Edits to a minibinder against a TetR family regulator

The target is a bacterial regulatory protein of the TetR family, from Pseudomonadota. Its binding site is mostly helical and mixes nonpolar and charged side chains. An 84-residue minibinder meets it mainly through the binder's third and fourth helices. All structures and effects on binding here are computed rather than measured.

Target sequence: MPGKTREDSQRTRDTILDAAEQVILCKGMGRTTMGDIAHAANVSRGAVYGHYKNKIDLSIAMCERAFASMEIPVRIKGESALQTLYREGIYLLRLYSEPGPVQRVLHILYLKCDESEDHLALLDIRNEWEAQRMADTEELIIEAVANAELPQTTDIKLANLYLHSLVDGIYSTLFCTNRVPEHKWEIAEKLYQAGFAGLKTLEN

Starting binder: GRERLRREVLEIIREKFREAGLDPEDLREVEREVEEAFSEPDFNIPEVLEVLRHWASEGGSAAVSFSFRILFATQRLLARMARE

The predicted pose of the binder on its target:
């Protein structure tokens, strides 16, 4: 009989990565094995190893698939830098909150990788994701100051750190715990709106 | 088209490689493998990312960081091209 088709191979890879996301979310990176993933995917260990060399290789592919599926917000024509900055923070909060591969992978990167010798690759991925977010928002803050949407005295680095702290705090409080069991998105949006207004107060 | 995408992805790789201060010999190897992926009749972006992933899985911390830097830059390129 002929081997698996390209489409069948891709479906198997996606099934394996879906299983990996679920198992790692449940057990954490350190306690997850290739056998656990094979079991959750309802395939043999041999099938998993046929697609992924080891747990590190599989975890990189898992993150790649999630980030590759992400819709990248682009500047809307006529939108100011400050308006763009606000909208991109809302987009980031939606990524953290909306069920799916992106949300699951971000949860894994922030909450589930600390107890594994394999965590170094995931830490590198998390650091690169954070660095990209910081660079993007810094450019927008600089433009907003240049366009007089923020005070000329704005501390660019502090303002950037402030925004990321705001988003991380909302994420941690609403989406990483059960402190607020209902209406999380409505509350997240209100907290973000209130905190974003504070950006104008971050002067030297 | 396909040729424009190939050129722009390779240019992103070169730019980010230089910014990261990585070994020029590694750049040549990565470029060769990416060009081979682009030569496939049914080429797609996932295949290019697979090349980078395999390199990253063997290349340590700098290689992992670099591969995701390329992923994020490529996504921006694709988003811009989709609006054209």
């Amino acid at each position: 009989m002929p081997g698996k088709t390209r489409e069948d191979s891709q479906r198997t890879r996606d099934t394996i990565l879906d299983a990996a996301e679920q198992v790692i979310l449940c057990k954490g990176m350190g306690r997850t094995t290739m056998g656990d993933i094979a079991h959750a995917a309802n395939v043999s260990r041999g099938a998993v190893y046929g697609h992924y060399k080891n747990k590190i290789d599989l975890s990189i592919a898992m993150c790649e698939r999630a980030f590759a599926s992400m819709e990248i917000p682009v500047r809307i024509k006529g939108e100011s830098a400050l308006q763009t900055l606000y909208r991109e923070g809302i987009y980031l909060l939606r990524l953290y909150s909306e069920p799916g591969p992106v949300q699951r992978v971000l949860h894994i990167l922030y909450l589930k990788c600390d107890e594994s010798e394999d965590h170094l690759a995931l830490l590198d991925i998390r650091n690169e994701w954070e660095a990209q977010r910081m660079a993007d928002t810094e450019e927008l803050i600089i433009e907003a100051v240049a366009n007089a949407e923020l005070p000329q005295t704005t501390d660019i680095k502090l303002a950037n750190l402030y925004l990321h702290s705001l988003v991380d705090g909302i994420y941690s409080t609403l989406f990483c715990t059960n402190r607020v069991p209902e209406h999380k998105w409505e509350i997240a949006e209100k907290l973000y709106q209130a905190g974003f207004a504070g950006l104008k107060t971050l002067e030297n | 088209g396909r040729e424009r995408l190939r050129r722009e992805v390779l240019e992103i790789i070169r730019e980010k490689f230089r910014e990261a201060g990585l070994d020029p010999e590694d750049l040549r190897e990565v470029e060769r493998e990416v060009e081979e992926a682009f030569s496939e009749p049914d080429f797609n972006i996932p295949e290019v990312l697979e090349v980078l992933r395999h390199w990253a899985s063997e290349g340590g911390s700098a290689a992992v960081s670099f591969s995701f830097r390329i992923l994020f830059a490529t996504q921006r390129l694709l988003a811009r091209m989709a609006r054209e």

Every edit is to the binder. Each variant is compared with the baseline, the best design so far, which at first is the starting binder.

Does the E47Y variant lose or gain affinity relative to the baseline?

Prediction: Neither gain nor loss. In binder helix 3, E47 forms a salt bridge with target R6. Tyrosine instead hydrogen-bonds to that arginine and lies against it, which may make up for the missing charge. The baseline keeps E47.

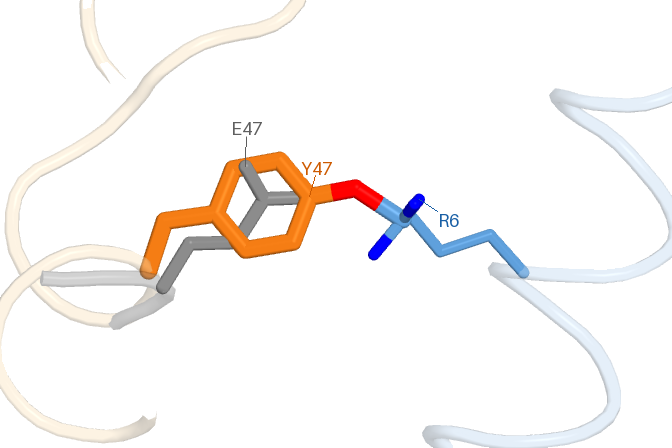
E47Y beside target R6, with the old side chain in gray, the new one in orange and the target in blue. Dashes in these pictures mark polar contacts in a single prediction; the text follows the consensus of the predictions, so the two can differ.

What is the expected affinity change for the variant with E58Q and V64W?

Prediction: A large decrease. Binder E58, in helix 3, pairs with target K53, while binder V64, in helix 4, rests against target D124 and I125. The variant cannot be placed reliably on the target. Losing the charge pair or crowding in a tryptophan could be responsible, but the two effects cannot be separated. Neither edit is kept.

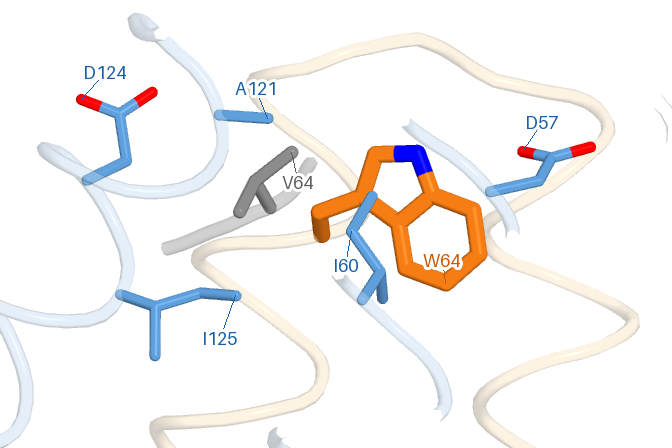
V64W with target D57, I60, A121, D124 and I125.

Gain, loss or no change from N44D?

Prediction: No real change. N44, in a binder loop, only grazes target R6, and aspartate makes no lasting contact despite a charge that could attract arginine. N44 stays.

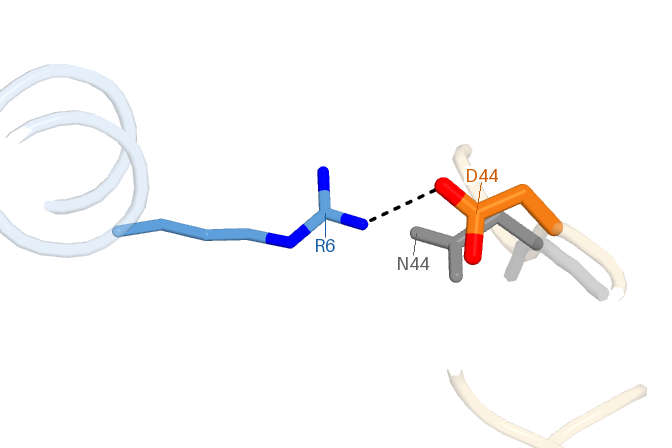
N44D with target R6.

Pick the right word for the S61D variant's binding: stronger or weaker?

Prediction: Much weaker. S61, in binder helix 4, hydrogen-bonds to target D124. The variant has no dependable bound structure, plausibly because aspartate removes a hydrogen-bond donor and sets one negative charge against another. The serine is retained.

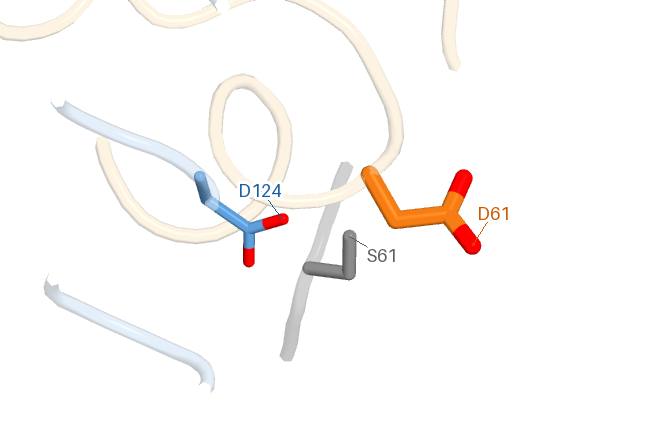
S61D laid onto the baseline's pose, with target D124.

Does S65T cost us anything in binding to the target?

Prediction: No cost; binding holds. Serine and threonine at this helix 4 position both just brush target D124 and E128. Elsewhere, binder L71 gains contact with target F67, and binder Q75 a hydrogen bond to the backbone of target A68, without evident benefit. The baseline is unchanged.

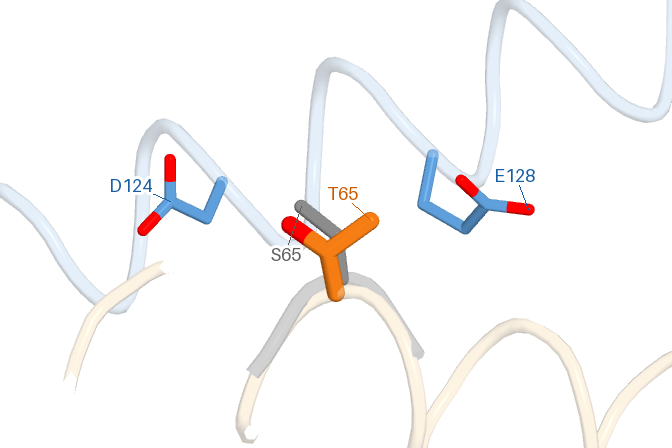
S65T with target D124 and E128.

Does the F72I variant lose or gain affinity relative to the baseline?

Prediction: It loses affinity. F72, in binder helix 4, nestles among target F67, E128, W129 and Q132. The variant's placement is uncertain, but a smaller, branched side chain probably cannot cover the surface that the flat aromatic ring does. F72 stays.

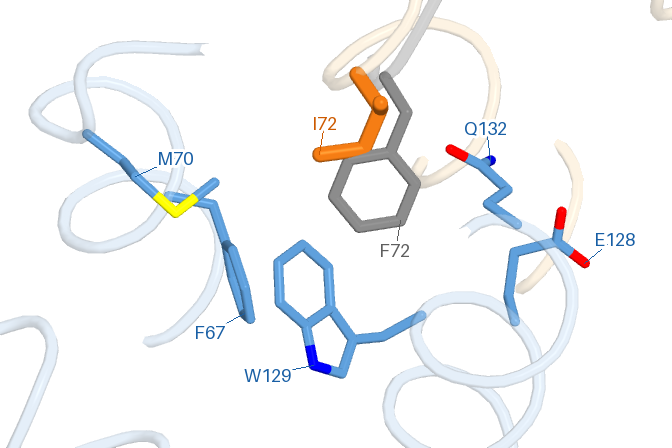
F72I with target F67, M70, E128, W129 and Q132.

What is the expected affinity change for the L49Y variant?

Prediction: A large increase. L49, in binder helix 3, scarcely reaches target E64, whereas the longer tyrosine settles against target A68. Binder L71 now touches target F67, and binder Q75 leans on target A68, moving its hydrogen bond from the target backbone at F67 to that at A68. Similar shifts accompany S65T to no advantage, so the tyrosine's own packing is the likelier cause. L49Y joins the baseline.

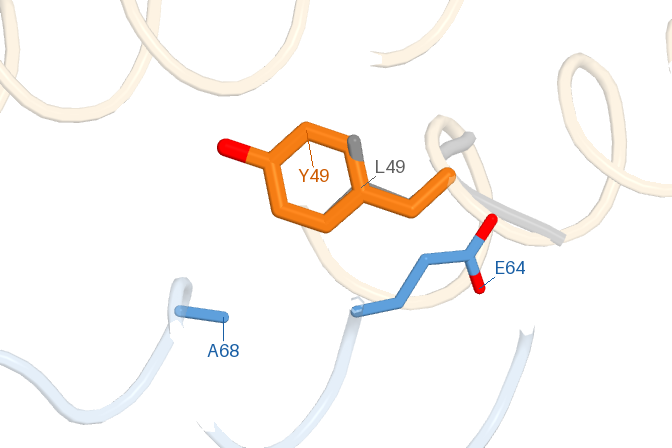
L49Y with target E64 and A68.

Gain, loss or no change from F68E together with Q75I?

Prediction: A large loss. In binder helix 4, F68 is surrounded by target I60, C63, E64, F67, I125 and E128, and binder Q75 bonds to the target backbone. No trustworthy pose emerges for the variant. Glutamate seems ill suited to a greasy pocket bordered by acids, and isoleucine's side chain cannot hydrogen-bond, so either or both may be to blame. Both edits are dropped.

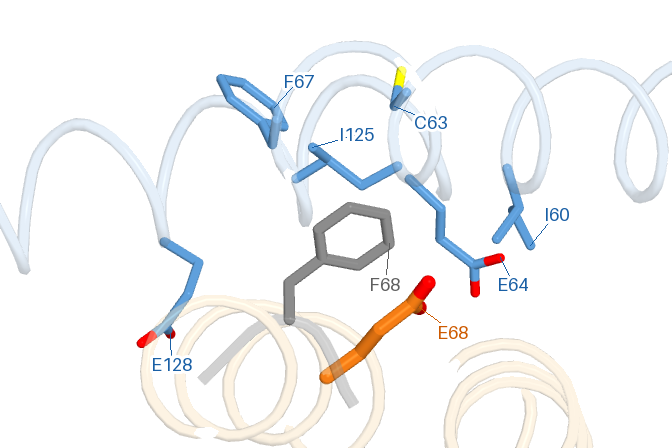
F68E laid onto the baseline's pose, with target I60, C63, E64, F67, I125 and E128.

Is the F72V variant's binding stronger or weaker?

Prediction: Much weaker. Valine replaces the binder ring that lies against target F67 and W129, and the bound arrangement is again uncertain. Together with F72I, this suggests that the position needs size or aromatic shape as well as hydrophobicity. The phenylalanine remains.

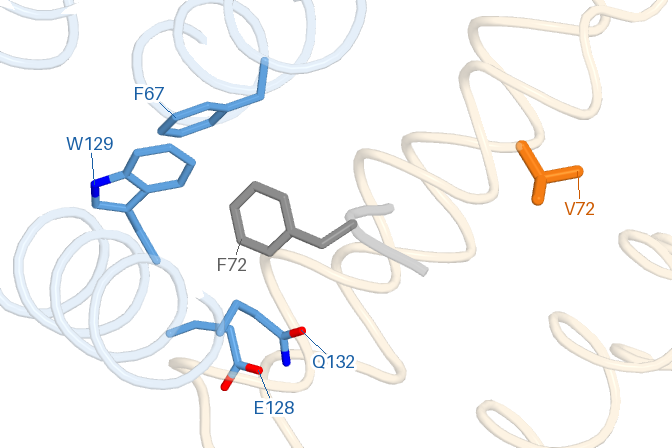
F72V laid onto the baseline's pose, with target F67, E128, W129 and Q132.

Does Q75F cost us anything in binding to the target?

Prediction: Yes, a great deal. Binder Q75 touches target A68 and I72 and hydrogen-bonds to the backbone of the former. Phenylalanine cannot supply that bond and may be too bulky, though the variant gives no reliable structure to confirm this. Q75 stays.

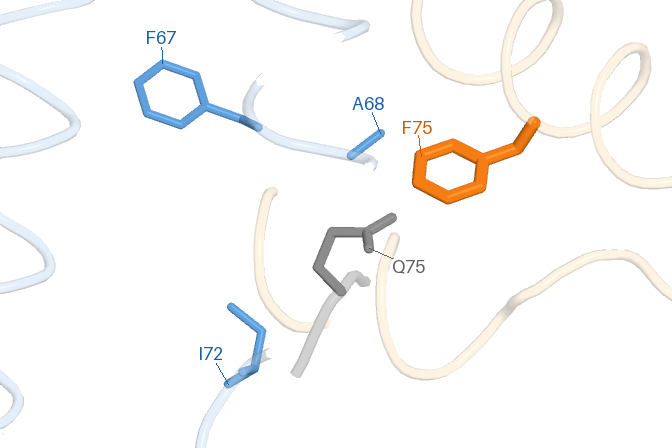
Q75F laid onto the baseline's pose, with target F67, A68 and I72.

Does the R76K variant lose or gain affinity relative to the baseline?

Prediction: It gains affinity. R76, in binder helix 4, hydrogen-bonds to target Q132 and forms a salt bridge with target D136, but sits near the positive target R133. Lysine keeps the salt bridge and gives up both the hydrogen bond and the close approach of like charges. Reduced repulsion may outweigh the lost bond. R76K is carried forward.

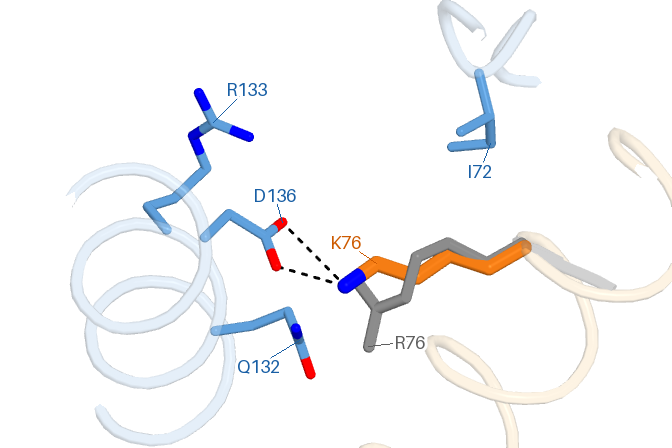
R76K with target I72, Q132, R133 and D136.

What is the expected affinity change for the variant with E47D and S57V?

Prediction: An increase. Both edits lie in binder helix 3. The shorter aspartate preserves the salt bridge to target R6, and valine presses against target D57, which serine only skims. Binder D42 also comes to rest on target R6. Closer packing at either spot could explain the gain, so neither edit can be credited alone. Both enter the baseline.

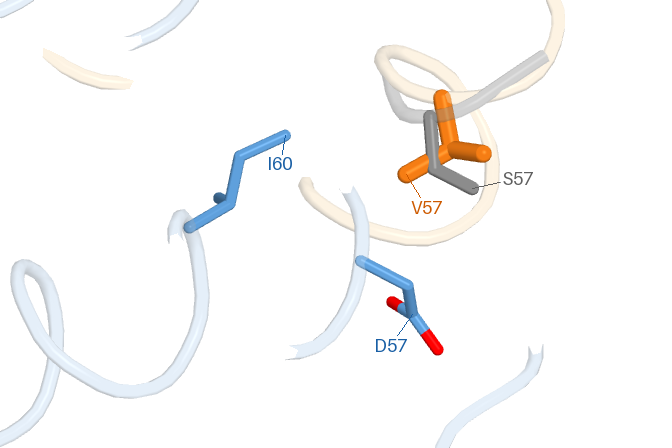
S57V with target D57 and I60.

Gain, loss or no change from F66V?

Prediction: Gain. Neither phenylalanine nor valine at this position in binder helix 4 makes steady contact with the target, so the contacts do not explain the result. F66V is kept.

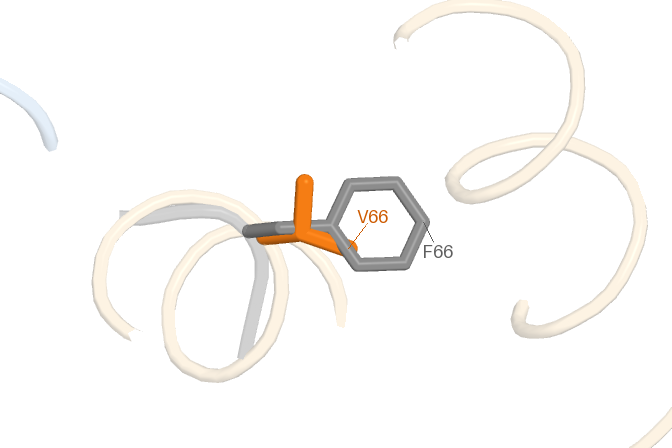
F66V, with no target residue close enough to be drawn.

Pick the word for the Q75L variant's binding: stronger or weaker?

Prediction: Weaker. Binder Q75 lies against target A68 and hydrogen-bonds to its backbone. Leucine touches both A68 and I72 on the target but loses the bond. As with Q75F, nonpolar surface appears to be a poor substitute for the amide. The glutamine remains.

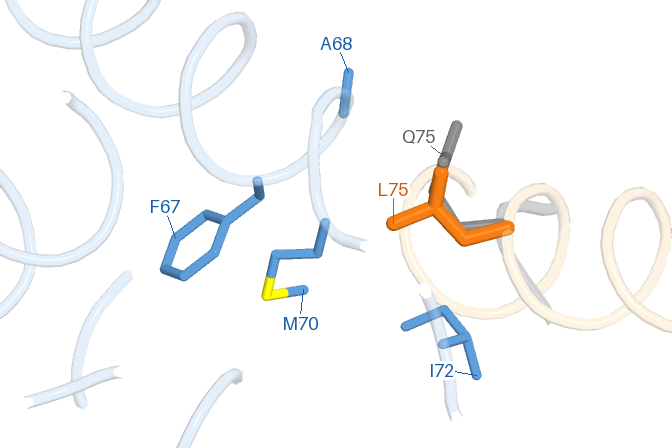
Q75L with target F67, A68, M70 and I72.

Does R83E cost us anything in binding to the target?

Prediction: No cost; binding is about equal. Near the end of binder helix 4, arginine and glutamate both rest on target V74. The contact probably uses the side chain's carbon atoms, so reversing the charge matters little. The baseline keeps R83.

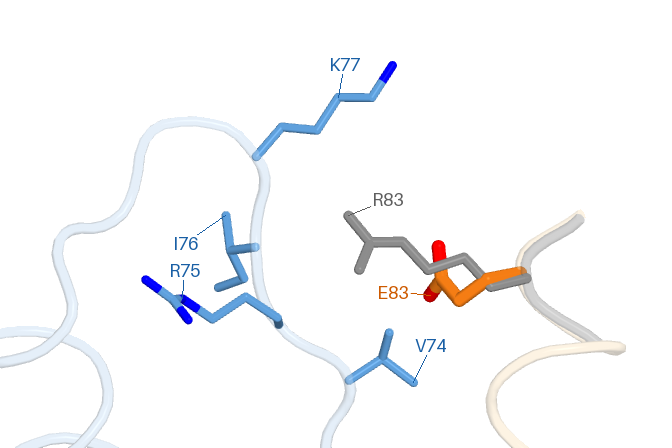
R83E with target V74, R75, I76 and K77.

The best design overall carries E47D, L49Y, S57V, F66V and R76K. It is predicted to bind far better than the starting binder, and its interface is modelled with confidence.

Final binder: GRERLRREVLEIIREKFREAGLDPEDLREVEREVEEAFSEPDFNIPDVYEVLRHWAVEGGSAAVSVSFRILFATQKLLARMARE

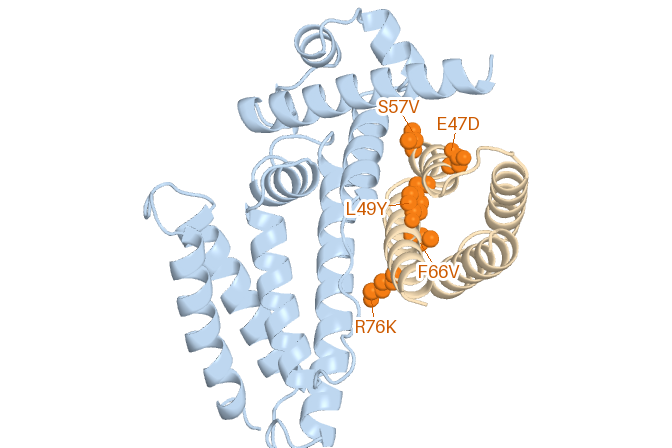
The final complex, with the target in pale blue, the binder in pale orange and the side chains that differ from the start as orange spheres.

For this target, the predictions favor a binder with an aromatic center flanked by polar contacts. Binder F72 fits best as a large ring against target F67 and W129, and binder Y49 extends the packing to target A68. Binder F68 fills the pocket around target I60 and I125, although no variant tests it alone. Hydrogen-bonding side chains are favored at binder S61, facing target D124, and binder Q75, facing the target backbone.

Around this center, the modelled charges are complementary: binder D47 pairs with target R6, binder R53 with target D57 and E64, binder E58 with target K53, and binder R69 with target E128. At binder position 76, lysine is preferred to arginine for reaching target D136. Valine is favored at binder position 66 for unclear reasons, and at 57 in combination with D47, while binder positions 44, 65 and 83 tolerate the edits tried.

In the binder, the predictions argue against smaller branched residues at 72, nonpolar residues at 75, aspartate at 61, and a bulky residue at 64 combined with loss of the charge at 58.